# Shaping a nanobody against a phage connector protein

The target is a phage gp6-like head-tail connector protein: MIIAIETVREHCRIDADDSSEDSLLMIYIGAAKRHIEKWTRRNLYETNADAGFDTDEDRLLLDDDIRLVILLLVGHWYANREAVSDKNTSEMPLAVDALLQPYRIYGL

The starting design is a 121-residue nanobody: QVQLVESGGGVVQPGRSLRLSCAASGFTSSDYYTGWYRQAPGKQRELVASIIIIFDSINYADSVKGRFTISRDNSKNTMYLQMNSLKPEDTAVYYCAKLGAVSGGDFEYYWGQGTQVTVSS

Residues are numbered sequentially along each chain, not by an antibody scheme. All structures and binding changes here are computed predictions rather than laboratory measurements.

The nanobody sits on a largely helical surface. In CDR1, Y32 and Y33 cover target H11, L68, L71 and L99. In CDR2, I52, F55 and S57 gather around target D64 to L68. In CDR3, the binder's own L99, F107 and Y109 reach target H11, L68, L72, A95 and A98, while framework Q44 and L47 meet the target's C-terminal end. Each variant is built on, and compared with, the best design so far, called the template.

## 1. Y32W, N59H and F107N

Binder Y32 hydrogen-bonds to target H11 and lies against H11, L68 and L71. Binder N59 grazes target D65, and binder F107 rests on target H11 and L72. Variant Y32W/N59H/F107N is annotated as strongly affinity-lowering in the prediction. No reliable pose emerges, and the three effects cannot be separated. The template is unchanged.

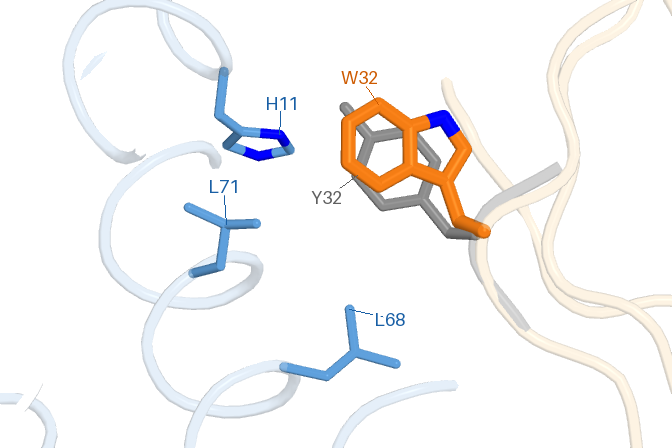
Y32W, laid onto the template's pose near target H11, L68 and L71, with the old side chain gray, the new one orange and target residues blue. The close-ups each come from a single predicted structure, whose polar contacts are dashed; the discussion ignores those that don't recur across predictions.

## 2. Y32S, I52N and S57M

Binder Y32 contacts target H11, L68 and L71, binder I52 covers target D64, D65 and L68, and binder S57 hydrogen-bonds to target D64. From what the model says, this combination likely diminishes binding greatly. The binder's placement becomes uncertain. Lost nonpolar cover and a lost hydrogen bond may both contribute.

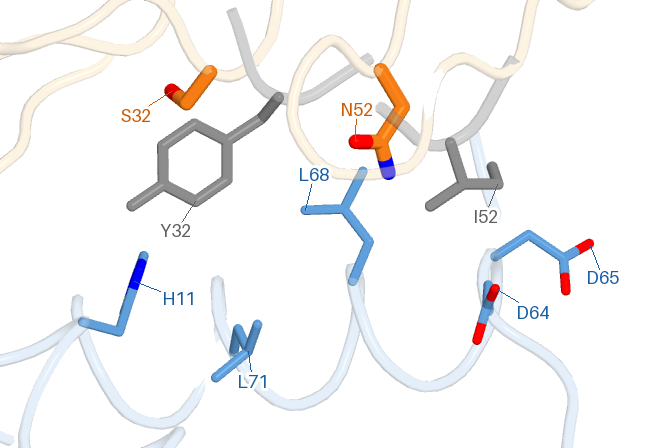
I52N and Y32S beside target H11, D64, D65, L68 and L71.

## 3. Y32Q

This single substitution replaces the tyrosine lying against target H11, L68 and L71. Carrying Y32Q, the binder is expected to attach far less firmly. The model cannot place it convincingly. Glutamine can still form hydrogen bonds, so the result suggests that a polar tip is no substitute for the ring's shape and packing surface.

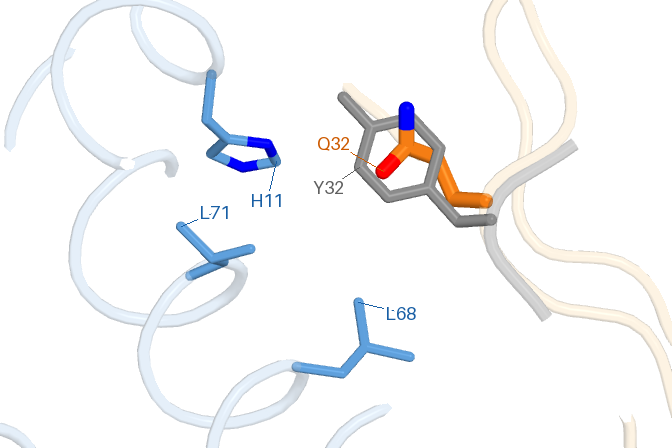
Y32Q beside target H11, L68 and L71.

## 4. N59S and F107I

Binder N59 lies just within reach of target D65, while the binder's F107 ring covers target H11 and L72. Introduce N59S and F107I, and what you get is a predicted decline in binding. The new contacts are unresolved. Isoleucine may fit poorly where a flat ring sits, although the serine could share the responsibility.

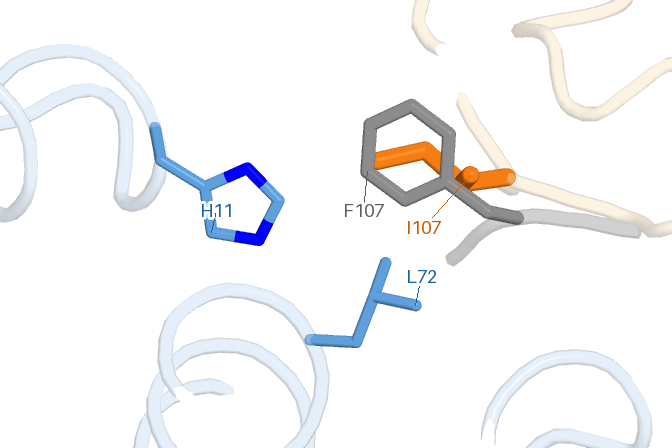
F107I beside target H11 and L72.

## 5. N59D

The binder asparagine that brushes target D65 becomes an aspartate of nearly identical shape. Variant N59D is annotated by the model as affinity-lowering. No dependable pose is available, but a plausible reason is repulsion between the new negative charge and the target's acidic run of D63, D64 and D65.

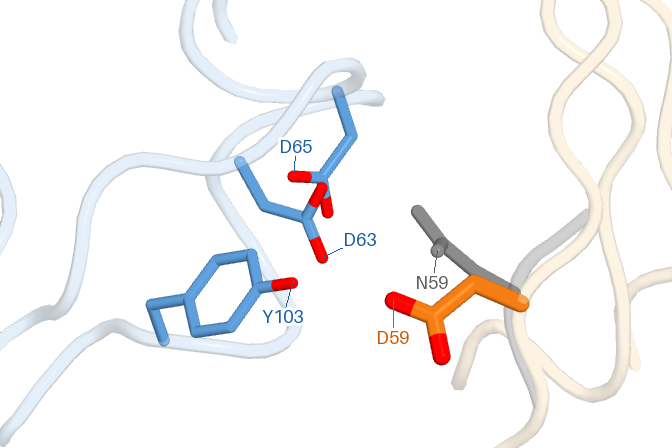
N59D, laid onto the template's pose near target D63, D65 and Y103.

## 6. I52R, G104Q and Y109S

Binder I52 sits against target D64, D65 and L68, binder G104 skims target A79, and binder Y109 covers target A95 and A98. According to the model, these substitutions likely diminish binding sharply. The complex has no well-defined arrangement. Arginine might complement the aspartates, but any benefit appears to be outweighed, perhaps by crowding or lost nonpolar packing.

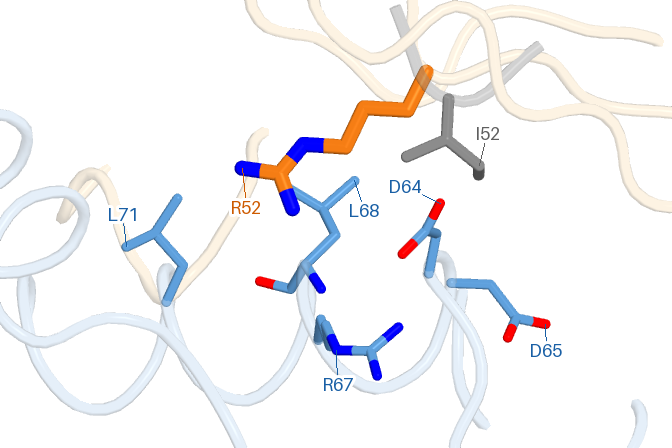
I52R, laid onto the template's pose near target D64, D65, R67, L68 and L71.

## 7. F55I and F107Y

Binder F55 leans on target D64, R67 and L68, and binder F107 on target H11 and L72. Carrying F55I and F107Y, the binder is predicted to attach much less firmly. Its pose is unreliable. One substitution removes a ring and the other adds a hydroxyl, and this pair alone cannot show which matters.

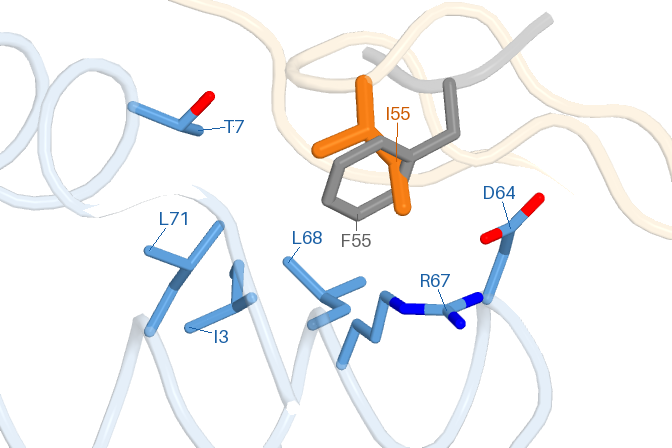
F55I among target I3, T7, D64, R67, L68 and L71.

## 8. Y32F and Y33F

Both CDR1 tyrosines lose their hydroxyls. Binder Y32 hydrogen-bonds to target H11, and binder Y33 lies on target L68 and L99. Introduce Y32F and Y33F, and the computed result is a decline in binding. The model settles on no clear placement. Since both rings remain, at least one hydroxyl probably matters, plausibly the one bonded to target H11.

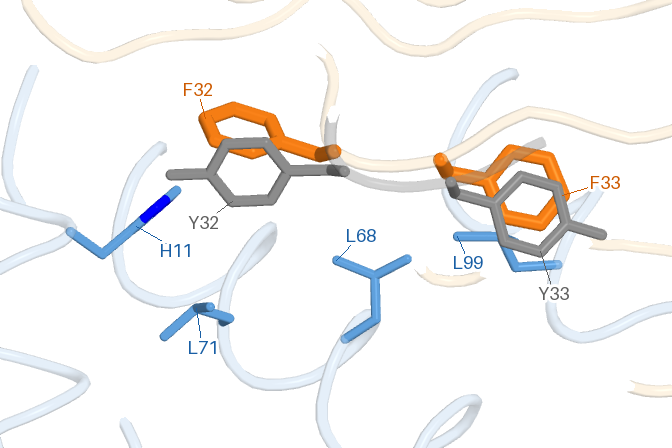
Y32F and Y33F beside target H11, L68, L71 and L99.

## 9. Y32E and F107L

Binder Y32 and F107 both touch target H11, and between them they cover target L68, L71 and L72. Variant Y32E/F107L is predicted to be strongly affinity-lowering. Its contacts cannot be read with confidence. Removing two rings while bringing a charge near the leucines is a likely cause. The starting design remains the template.

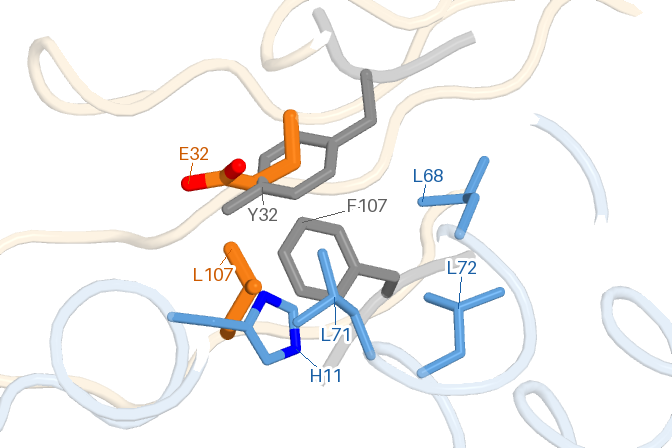
Y32E and F107L beside target H11, L68, L71 and L72.

## 10. F107Y

A hydroxyl is added to the binder ring that rests on target H11 and L72. From what the model says, F107Y likely enhances binding, and it enters the template. The tyrosine touches the same two residues, so the contacts do not explain the gain. The result does point to F55I as the probable liability in variant 7.

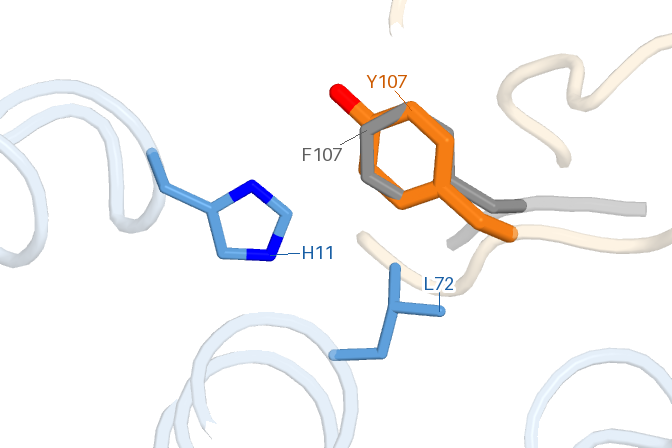
F107Y beside target H11 and L72.

## 11. A101E and G104P

In CDR3, binder A101 has no consistent target contact, and binder G104 only grazes target A79. Carrying A101E and G104P, the binder is expected to attach more firmly, and both are carried forward.

The new E101 forms a salt bridge with target R13, and the new P104 rests against that arginine. Binder Y107 gains a hydrogen bond to target H11, the binder's G105 backbone replaces its D106 as the partner of target H76, and binder L99 trades target L68 for A95. Charge pairing and a stiffer loop could both help, though neither substitution is tested alone.

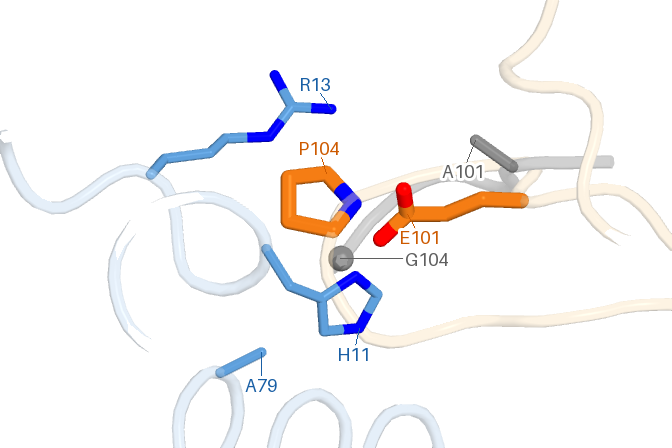
G104P and A101E beside target H11, R13 and A79.

## 12. I52H and S57R

Binder I52 covers target D64, D65 and L68, while binder S57 hydrogen-bonds to target D64. Introduce I52H and S57R, and what you get is a decline in modelled binding, so neither is kept.

The histidine hydrogen-bonds to target D65, and the arginine forms a salt bridge with target D64 but also approaches target R67. Binder Y32 loses contact with target L68, and binder Y33 with target L99. Like-charge repulsion and looser packing may outweigh the new polar bonds.

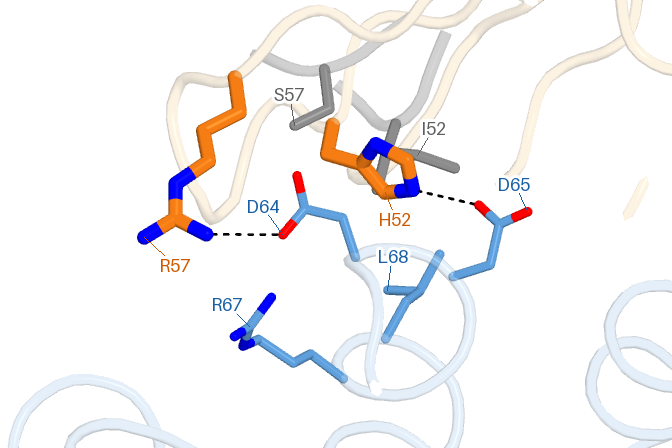
I52H and S57R beside target D64, D65, R67 and L68.

## 13. I52L and F55I

Binder I52 and F55 together cover target D64, D65, R67 and L68. Variant I52L/F55I is annotated in the prediction as markedly affinity-lowering. No trustworthy pose results. This is another large loss involving F55I, suggesting that hydrophobicity alone is insufficient here, although I52L may also contribute.

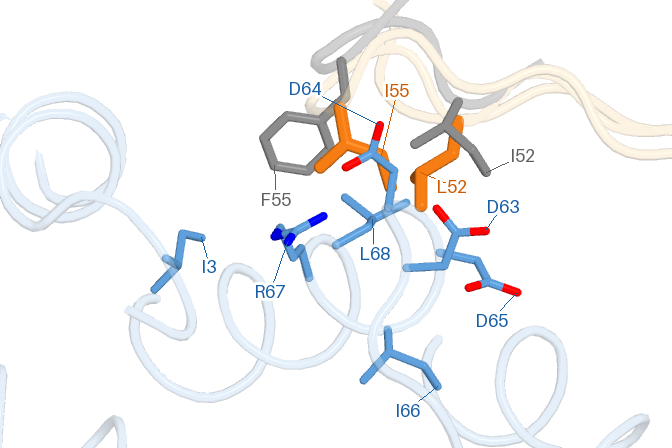
F55I and I52L, laid onto the template's pose near target I3 and D63 through L68.

## 14. Y32S and Y33V

In the current template, binder Y32 touches target H11 and L68, and binder Y33 touches target L68 and L99. The model indicates that Y32S with Y33V likely diminishes binding greatly.

The serine makes no lasting contact, and the valine retains only target L68. Binder I52 and L99 also lose packing contacts, and target H76 switches back from binder G105 to D106. The short side chains probably leave the center of the interface underfilled.

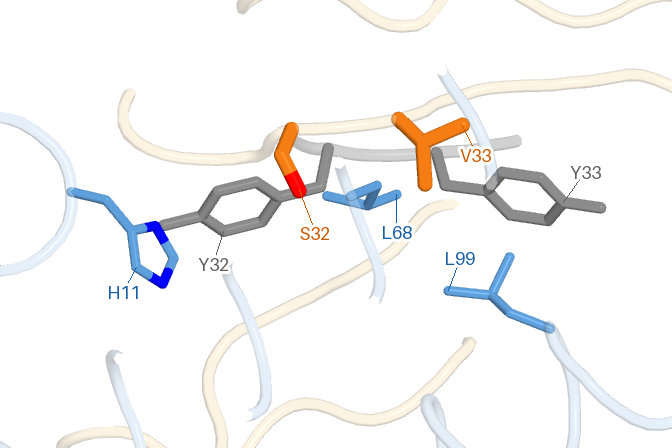
Y33V and Y32S beside target H11, L68 and L99.

## 15. F55L, G100V and Y109L

Binder F55 contacts target D64, R67 and L68, binder G100 has no regular target partner, and binder Y109 covers target A95 and A98. Carrying these substitutions, the binder is predicted to attach more firmly, and all three join the template.

Binder L55 meets target D64, R67 and L71, binder L109 meets target A95 and L99, and the valine still lacks a steady contact. Binder Y33 and S50 gain hydrogen bonds to target D65, while binder Y32 shifts from target L68 to L72. Leucine may fit position 55 better than isoleucine because it branches farther from the backbone, but the gain belongs to the three together.

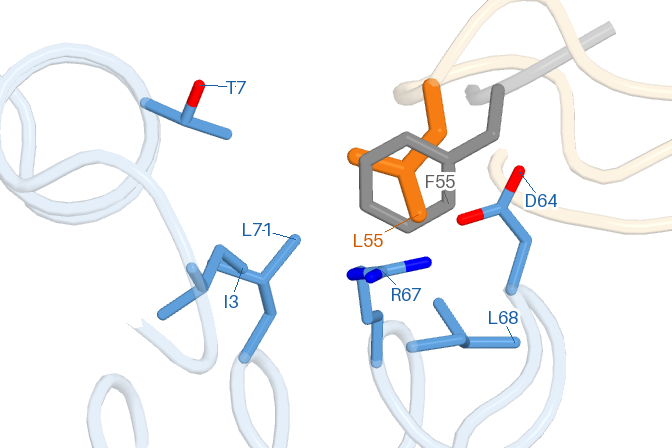
F55L among target I3, T7, D64, R67, L68 and L71.

## 16. Y33K and I54V

Binder Y33 now hydrogen-bonds to target D65 and lies on target L68 and L99, while binder I54 touches target L68 and L71. Introduce Y33K and I54V, and what you get is a predicted improvement in binding. This variant becomes the template.

The lysine forms a salt bridge with target D65 and keeps both leucine contacts, while the valine retains target L71. Binder Y32 regains its hydrogen bond to target H11, binder L55 moves from target L71 to L68, and binder N59 reaches target D63. Lysine's nonpolar stem and charged tip seem suited to this boundary between leucines and aspartates, although its effect is not separated from that of I54V.

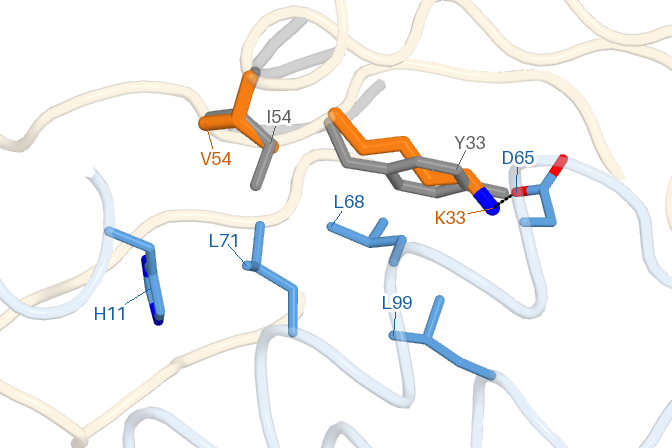
Y33K and I54V beside target H11, D65, L68, L71 and L99.

## 17. T34M

Binder T34, in CDR1, makes no sustained contact with the target. Variant T34M is annotated by the model as roughly affinity-preserving, and the template keeps threonine. Methionine likewise finds no target partner, which probably explains the neutral result. A new hydrogen bond from binder Q44 to the backbone of target R104 brings no evident benefit.

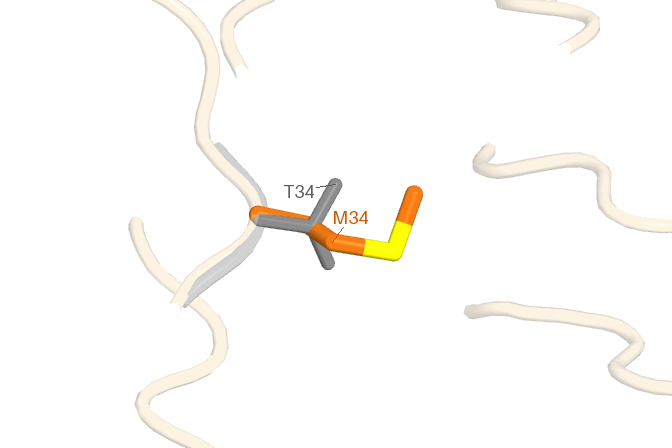
T34M, with no target residue close enough to be drawn.

## 18. D31G

Binder D31, also in CDR1, has no stable target contact. From what the model says, D31G likely diminishes binding, and the aspartate stays. Glycine does not engage the target either. Binder Y32 gains contact with target L68 as binder L55 loses it, and binder Q44 hydrogen-bonds to target Q101. These shifts do not clearly explain the loss, though glycine may loosen the loop that presents binder Y32 and K33.

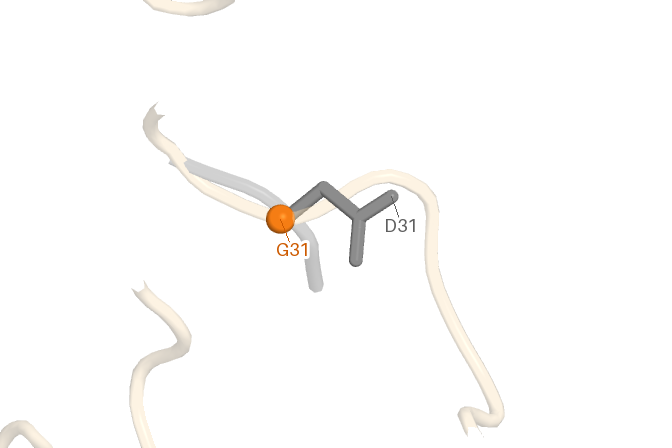
D31G, with no target residue close enough to be drawn.

## The final design

Variant 16 is the best overall, with far better predicted binding than the start and a confidently modelled interface. It carries Y33K, I54V, F55L, G100V, A101E, G104P, F107Y and Y109L.

Its sequence is: QVQLVESGGGVVQPGRSLRLSCAASGFTSSDYKTGWYRQAPGKQRELVASIIIVLDSINYADSVKGRFTISRDNSKNTMYLQMNSLKPEDTAVYYCAKLVEVSPGDYELYWGQGTQVTVSS

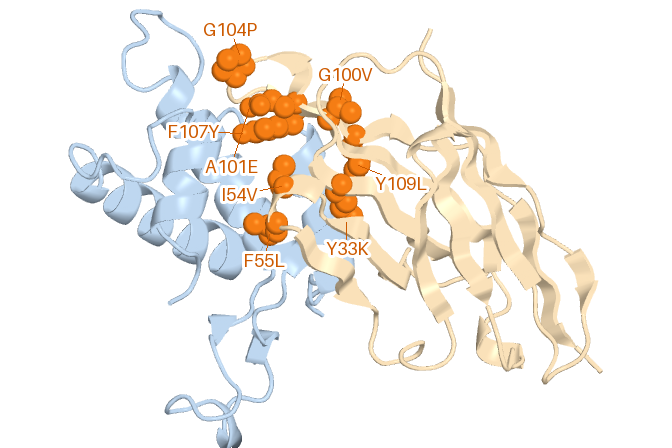
The whole final complex, with the target pale blue, the binder pale orange and the side chains that differ from the start as orange spheres.

## What this target wants from a binder

The predictions favor nonpolar cover over target L68, L71, L72 and L99, with matched polar groups around it. Tyrosines at binder positions 32 and 107 both lie against target H11 and L72 and hydrogen-bond to the histidine. Aliphatic side chains at binder 52, 54, 55, 99 and 109 complete the packing.

At the edges, the favored design pairs binder K33 with target D65 and binder E101 with target R13, though each arrives with a companion substitution. Small neutral residues, binder S50, S57 and N59, hydrogen-bond to the target's three aspartates, D63 to D65, and the binder's G105 backbone engages target H76.

The predictions argue against replacing binder Y32, since every variant that does so fares worse. They also disfavor aspartate at binder 59, glycine at 31, probably isoleucine at 55, and histidine at 52 combined with arginine at 57. A new charge is expected to help only when it suits the neighboring residues as well as its salt-bridge partner and leaves the packing intact.